# Substitutions in a minibinder against protoporphyrinogen IX dehydrogenase

The target was protoporphyrinogen IX dehydrogenase [quinone] from Bacteroidota.

Target sequence: MKKIAIIYASVDGQTLKISKRISAQLRSKDYVVDMTEITNCNYRLSDYELVVIGASIRYGKHAKKVNRFIIENQSFLKTIKTAFFSVNLVARKSNKNTFDSNPYVQKFIQNIGWKPTIIDVFAGKLDYDSYPFYDKMLIKIIMKITKGPTKTNGPLEYTDWNRVDDFIKRLEVLLVDSRTSILSYL

Starting binder: QSIRDEARDALKDDYPDFSGEEIEEILDAFLEALRSNPGKSPEEMDALVDELAPSFFKFAREYRERRR

The two are predicted to dock like this:
């Protein structure tokens, strides 16, 4: 039985947290899941029936290591089942919280020339207490300008876990379809 | 510098007419203004944040008028 790979690039831990949820749910369904941070990835991708890539795609800054990984493996990634999810604060807005409604992820996919089988976007978190002083003040200015929160009481997690769970269910459907084709004719 | 990335995304999302270079210049100008006010208390720094937002709105309005 082939395995599932989850390859993530996480900055503040939220992409990792989502990746852990995906891994745990798939393992509870008896899938074998290997999970790693993208800079540590030495997986032979031909060993996997599904590759899930999670990263923060942001306007004006590309995740260089994610972009490089996809480009270097692009010919192979086009031959297998793949999924991609992005995590960012803009996705907290209801008009930007899906792939179809998030122009930053759409632009990334268009520019890289690779289209995963399943694509989604999830909101991240805002945690002023964790930020260096001048970075904290900078983001406070921008939040005031854009009418976001300028103070928090601990981390403010915007992630919609129901949407994460829906994404996982879509992965499960994809995996079942690949496994049951011959049996459906018996 | 993940926090600067979040600031960039938020500003570009609400002000898509600014180029990427213009966004970076605005962020740098905000950081310069903050760093030019050392030794302020947290309350004084919050007040500075409250002052900088109106200045930006004036700049952004005039910028758009000149480009049209």
């Amino acid at each position: 039985m082939k395995k599932i790979a989850i390859i993530y690039a996480s900055v503040d831990g939220q992409t990792l947290k989502i990746s852990k949820r995906i891994s745990a749910q798939l393992r509870s369904k008896d899938y074998v899941v290997d999970m790693t941070e993208i800079t540590n990835c030495n997986y032979r991708l031909s060993d996997y029936e599904l590759v899930v890539i999670g990263a923060s795609i942001r306007y004006g800054k590309h995740a260089k290591k994610v972009n490089r990984f996809i480009i270097e493996n692009q010919s192979f990634l086009k031959t297998i089942k793949t999924a991609f999810f992005s995590v960012n604060l803009v996705a907290r807005k209801s008009n930007k919280n899906t792939f179809d409604s998030n122009p930053y992820v759409q632009k990334f996919i268009q520019n890289i020339g690779w289209k995963p089988t399943i694509i989604d976007v999830f909101a991240g978190k805002l945690d002023y207490d964790s930020y260096p002083f001048y970075d904290k003040m900078l983001i406070k200015i921008i939040m005031k300008i854009t009418k976001g929160p300028t103070k928090t009481n601990g981390p403010l997690e915007y992630t919609d876990w129901n949407r994460v769970d829906d994404f996982i269910k879509r992965l499960e459907v994809l995996l079942v379809d690949s496994r049951t084709s011959i049996l459906s004719y018996l | 510098q993940s926090i600067r990335d979040e600031a960039r995304d938020a500003l570009k999302d609400d002000y898509p007419d600014f180029s990427g270079e213009e966004i970076e210049e605005i962020l740098d100008a905000f950081l310069e203004a903050l760093r030019s006010n050392p030794g302020k208390s947290p309350e004084e720094m919050d007040a500075l944040v409250d002052e900088l937002a109106p200045s930006f709105f004036k700049f952004a309005r005039e910028y758009r008028e000149r480009r049209r």

All structures, and the effect of every substitution, were predicted by computation rather than measured.

## Helix 1 and its neighbours

The first candidate changed binder alanine 7 to arginine, aspartate 13 to glutamate and tyrosine 15 to threonine. Ala7 had rested on target Leu138 and Ile142, and Tyr15 on target Ile145. Asp13 had formed salt bridges with target Lys93 and Lys96 and a hydrogen bond with Tyr104. Predicted binding was far weaker, so the starting design remained the template, the best design so far. No reliable pose emerged, though a long, charged arginine plausibly suited the nonpolar patch poorly.

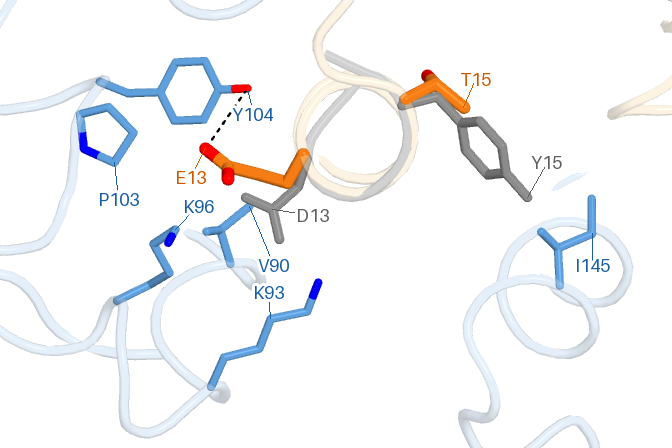
Aspartate 13 to glutamate and tyrosine 15 to threonine near target Lys93, Lys96 and Ile145, with old side chains gray, new ones orange and target residues blue. The close-ups each come from a single predicted structure, whose polar contacts are dashed; the text counts only contacts that most of the models share.

The next candidate changed aspartates 5 and 9 to tyrosine and methionine 45 to phenylalanine. Both aspartates had touched target Arg58, Asp9 had also hydrogen-bonded to the target's Tyr59 backbone, and Met45 had met target Phe133 and Met137. Computed binding fell sharply, leaving the pose uncertain. Removing two negative charges beside an arginine may have contributed.

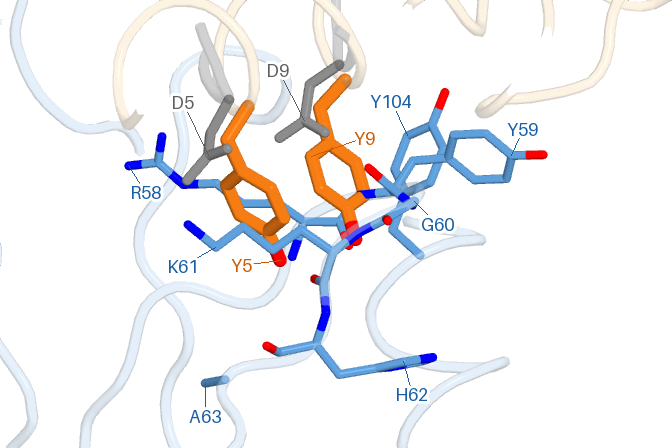
Aspartates 5 and 9 to tyrosine, overlaid on the earlier pose near target Arg58 and Tyr59.

Aspartate 5 to glutamine, alanine 7 to methionine and leucine 11 to glycine altered residues touching target Arg58, Leu138 and Ile142. The result was a large predicted loss, without a dependable complex. Glycine offers no side chain and favors helices poorly, making it one possible cause.

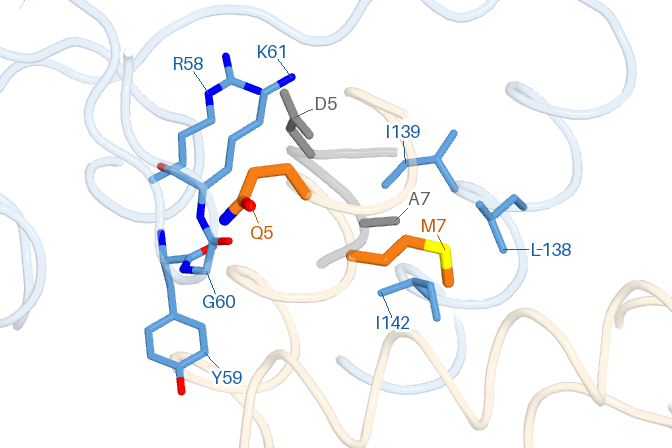
Alanine 7 to methionine and aspartate 5 to glutamine, overlaid on the earlier pose near target Arg58, Leu138 and Ile142.

Serine 2 to lysine, lysine 12 to alanine and arginine 35 to phenylalanine replaced the binder's contacts with target Val11, Tyr59 and Tyr134, respectively. The set was expected to hurt severely. The binder could not be placed with confidence, and the cause stayed unresolved.

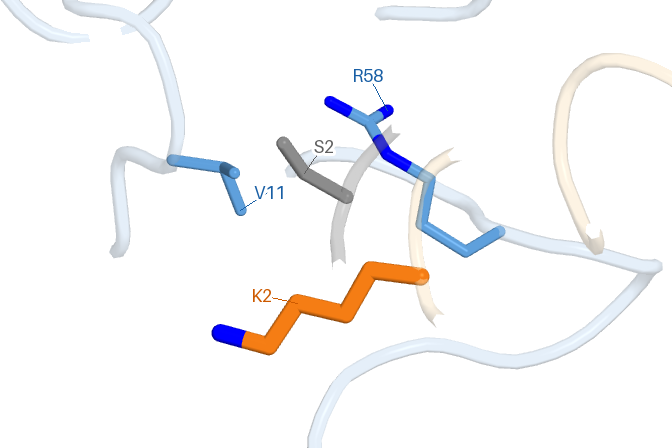
Serine 2 to lysine near target Val11 and Arg58.

Glutamate 6 to alanine came with leucine 34 to phenylalanine and arginine 35 to alanine. Glu6 had formed a salt bridge with target Arg58 and touched Leu89. Leu34 had lain against target Tyr134, Met137 and Ile141, and Arg35 against Tyr134. Predicted binding was much weaker and the pose unreliable, perhaps because two separate patches were disturbed at once.

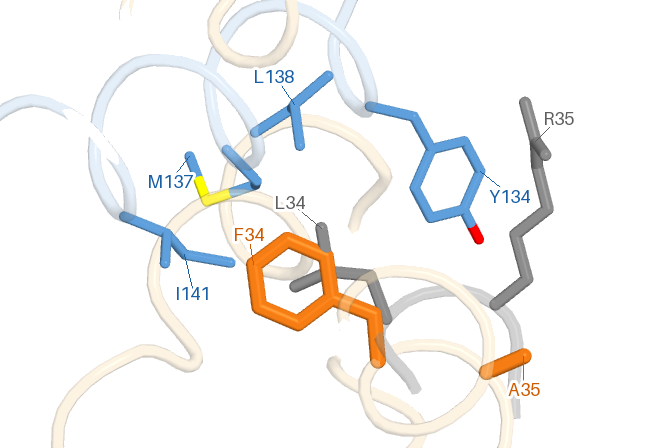
Leucine 34 to phenylalanine and arginine 35 to alanine, overlaid on the earlier pose near target Tyr134 and Met137.

Aspartate 9 to glutamine singled out a residue that had touched target Arg58 and hydrogen-bonded to the Tyr59 backbone. It was expected to reduce affinity greatly. No trustworthy pose remained, but the outcome suggested that this loop needed a short, charged hydrogen-bond acceptor, which the longer, neutral glutamine could not replace.

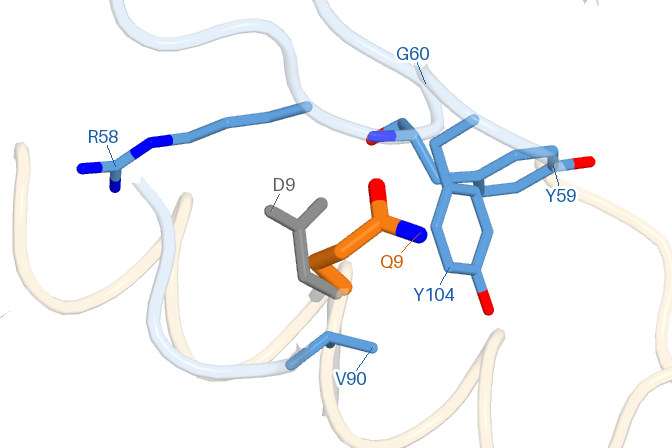
Aspartate 9 to glutamine, overlaid on the earlier pose near target Arg58, Tyr59 and Gly60.

## The face along target Tyr134 to Ile145

Valine 49 to alanine shortened a helix 3 residue that had pressed against target Lys140 and Ile141. Computed binding went down steeply, and the binder's position became uncertain. The two lost methyl groups probably mattered for filling this nonpolar surface.

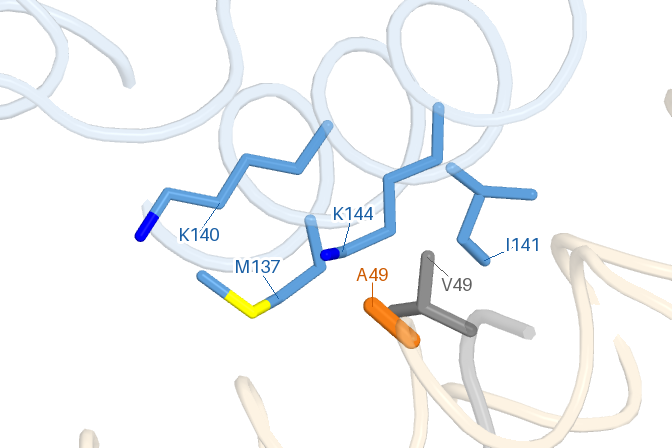
Valine 49 to alanine near target Lys140 and Ile141.

Tyrosine 15 to glutamate changed the loop residue resting on target Ile145. A large predicted loss followed, with no credible pose. As with threonine earlier, a smaller polar group may have been a poor replacement for the aromatic ring.

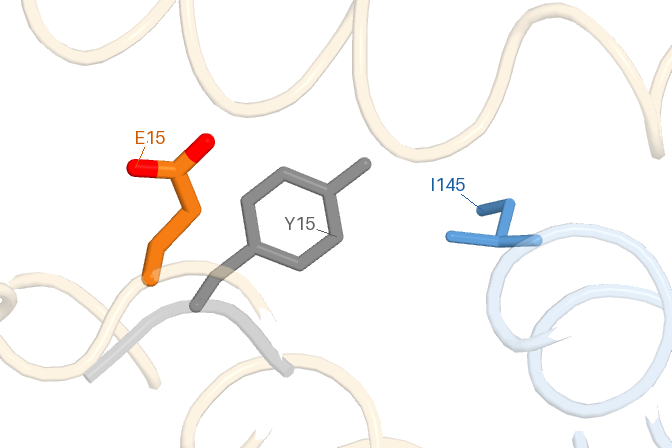
Tyrosine 15 to glutamate, overlaid on the earlier pose beside target Ile145.

Leucine 34 to isoleucine rebranched the helix 2 side chain facing target Tyr134, Met137 and Ile141. Predicted binding was weaker. Ile34 kept those partners and added Leu138, while binder Asp5 and Asp9 lost contact with target Arg58 and new hydrogen bonds appeared elsewhere. The site seemed sensitive to shape, although local contacts did not explain the loss.

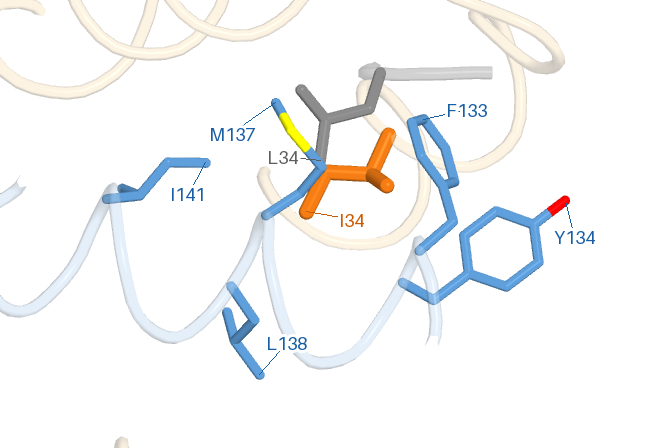
Leucine 34 to isoleucine among target Tyr134, Met137, Leu138 and Ile141.

Leucine 34 to phenylalanine and valine 49 to alanine, both at residues touching target Ile141, were combined with aspartate 46 to methionine. Asp46 had only grazed target Met137, Lys140 and Lys151. The combination was expected to hurt badly. Met46 reached target Lys140, Ile141 and Lys144, but Phe34 left Ile141, Ala49 left Lys140, and binder Leu52, Ala53 and Phe56 lost their contacts. Helix 3 had probably become less well seated, and Ala49 alone had already brought a large predicted loss.

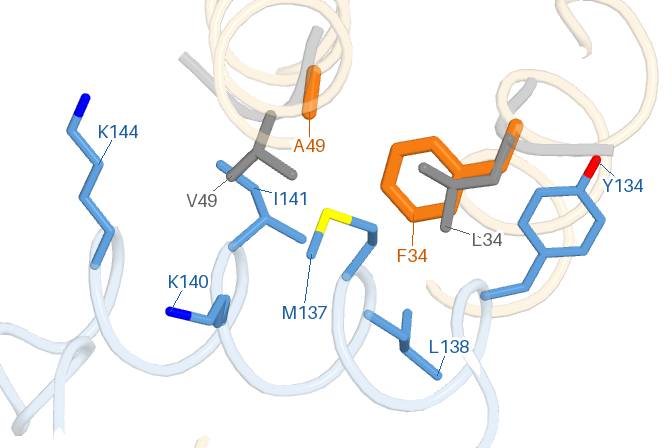
Leucine 34 to phenylalanine and valine 49 to alanine around target Met137 and Ile141.

## The region near target Leu89 and the flanking helices

Alanine 10 to leucine enlarged a helix 1 residue that had scarcely reached target Ile142, Met143 and Thr146. Computed binding went up, and this candidate became the template. Leu10 contacted target Leu89 and Ile142, probably filling nonpolar space that alanine had left open. That apparently outweighed contacts lost by binder Ala7, Lys12 and Tyr15.

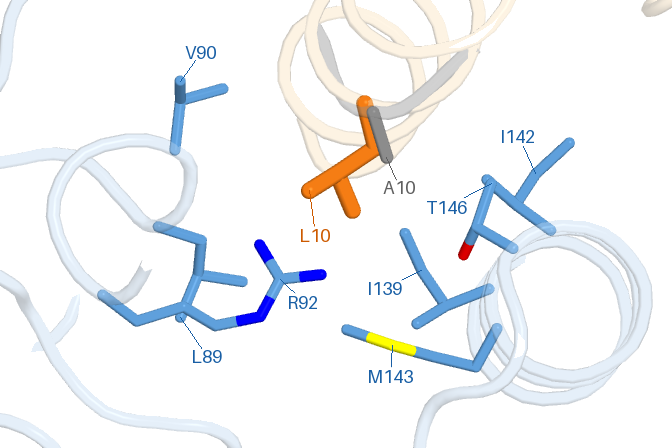
Alanine 10 to leucine among target Leu89, Ile142 and Met143.

Glutamine 1 to glutamate, leucine 11 to valine and leucine 34 to glutamate followed. Gln1 had brushed target Val11, while the leucines had met target Ile142 and the Tyr134 patch, respectively. Predicted binding was far weaker, with no settled pose. A charge at the largely nonpolar site of Leu34 was a plausible liability.

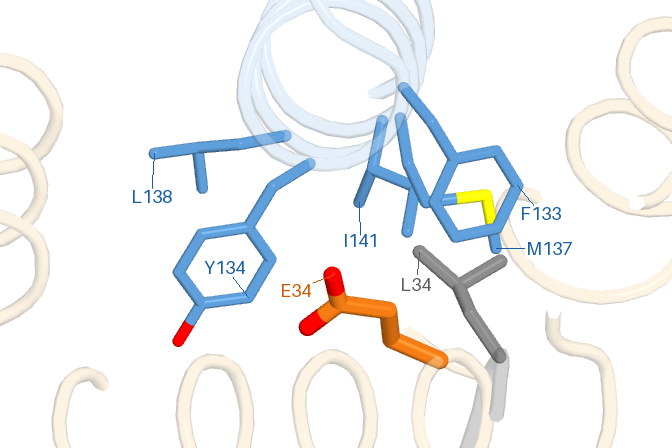
Leucine 34 to glutamate near target Tyr134, Met137 and Ile141.

Arginine 8 to leucine, leucine 10 to alanine and leucine 34 to tyrosine altered contacts with target Tyr59, Leu89 and the Tyr134 patch, respectively. They were expected to reduce affinity greatly, and the complex was poorly defined. Undoing Leu10 presumably contributed, and the ring at 34 may have fitted badly.

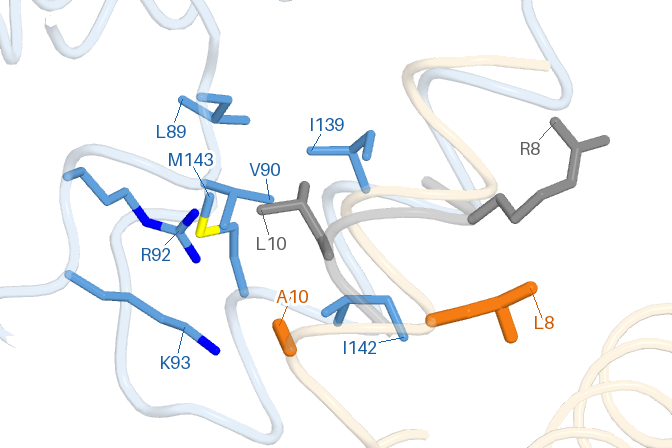
Leucine 10 to alanine and arginine 8 to leucine, with target Leu89, Val90 and Ile142.

In helix 3, methionine 45 to phenylalanine, valine 49 to glutamine and phenylalanine 56 to tyrosine replaced residues touching target Phe133, Ile141 and Ile145, respectively. Computed binding dropped heavily, and no convincing pose was found. Polar groups at 49 and 56 may have been ill suited to the isoleucines.

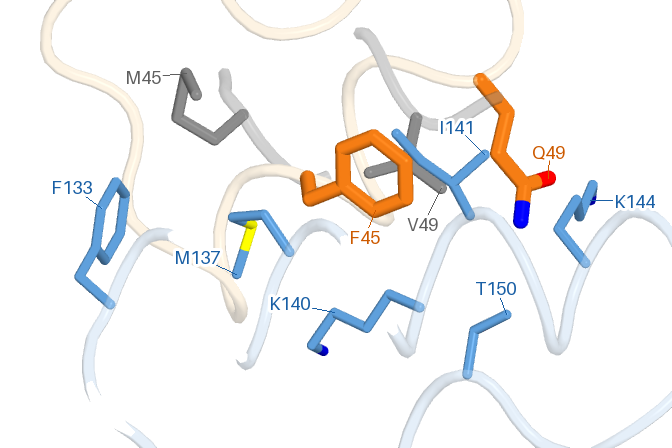
Valine 49 to glutamine and methionine 45 to phenylalanine, overlaid on the earlier pose near target Phe133 and Ile141.

## The amino terminus and helix 3

One candidate combined glutamine 1 to serine, glutamate 6 to methionine and arginine 8 to histidine. Gln1 had skimmed target Val11, and Arg8 had touched target Tyr59. Glu6 had paired with target Arg58 and hydrogen-bonded to the Leu89 backbone. The set was expected to enhance affinity, and all three substitutions entered the template. Ser1 hydrogen-bonded to target Asp135, His8 stayed on Tyr59, and Met6 lay against Arg58, Leu89, Tyr131 and Ile139. Broader nonpolar contact may have repaid the lost salt bridge, but no substitution was tested alone.

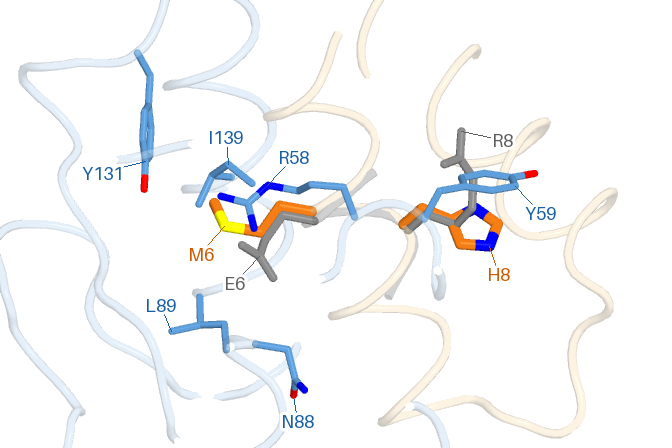
Glutamate 6 to methionine and arginine 8 to histidine near target Arg58, Tyr59, Leu89 and Tyr131.

Isoleucine 3 to valine, proline 38 to phenylalanine and aspartate 46 to glutamate came next. Ile3 had touched target Tyr131, Asp135 and Ile139, Pro38 had grazed Tyr134, and Asp46 had paired with Lys140. Predicted binding was essentially unchanged, and the template was kept. Each new residue retained the same partners, which probably explained the tolerance.

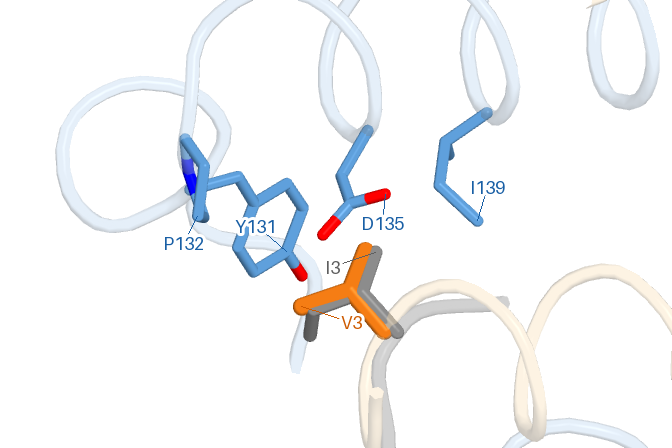
Isoleucine 3 to valine near target Tyr131, Asp135 and Ile139.

Methionine 6 to aspartate was joined by methionine 45 to phenylalanine and phenylalanine 57 to isoleucine. Met6 had reached from target Arg58 to Ile139, Met45 had met Phe133 and Met137, and Phe57 had touched Ile145. The outcome was a predicted loss. Phe45 and Ile57 kept their partners, whereas Asp6 formed a salt bridge with target Arg58 but lost Tyr131 and Ile139. Binder Asp9 also lost its hydrogen bond to the target's Gly60 backbone. This was consistent with nonpolar reach mattering more than charge at position 6, without isolating that effect.

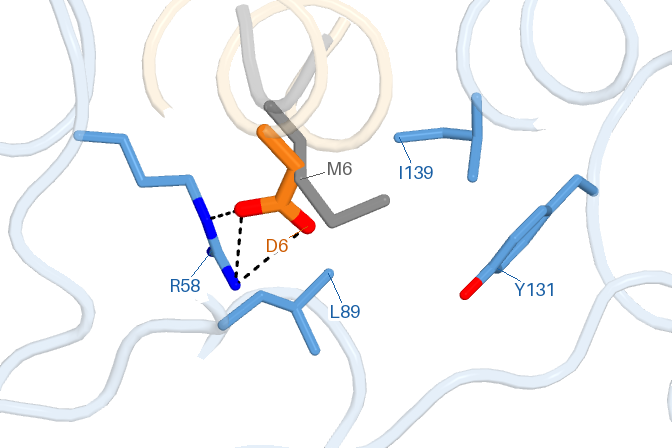
Methionine 6 to aspartate near target Arg58, Leu89, Tyr131 and Ile139.

## The whole interface

The best design carried Ser1, Met6, His8 and Leu10. Its predicted binding was far stronger than that of the starting design, and its interface was modelled with confidence.

Final binder: SSIRDMAHDLLKDDYPDFSGEEIEEILDAFLEALRSNPGKSPEEMDALVDELAPSFFKFAREYRERRR

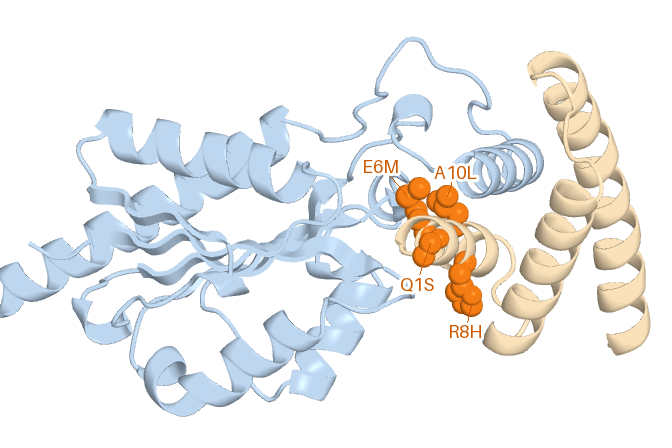
The final complex, with the target pale blue, the binder pale orange and side chains that differ from the start as orange spheres.

The predictions favored nonpolar coverage of target Leu89 and the helical face from Tyr134 to Ile145. On the binder, that meant leucine at 10, valine at 49, tyrosine at 15 and leucine at 34, where even isoleucine brought a predicted loss. Methionine at 6 was favored too, though only tested in combination, and Leu11, Phe30 and Phe56 extended the coverage in the modelled complex.

At the polar rim, the predictions favored aspartate at binder position 9, hydrogen-bonded to the backbone of target Tyr59 and Gly60. Binder Asp13, Asp14, Asp46 and Asp50 paired with target lysines, although their individual contributions were not isolated. Conservative substitutions at 3 and 46 appeared tolerable. The predictions argued against glutamine at 9, glutamate at 15 and shrinking 10 or 49 and, less directly, against rings or charge at 34.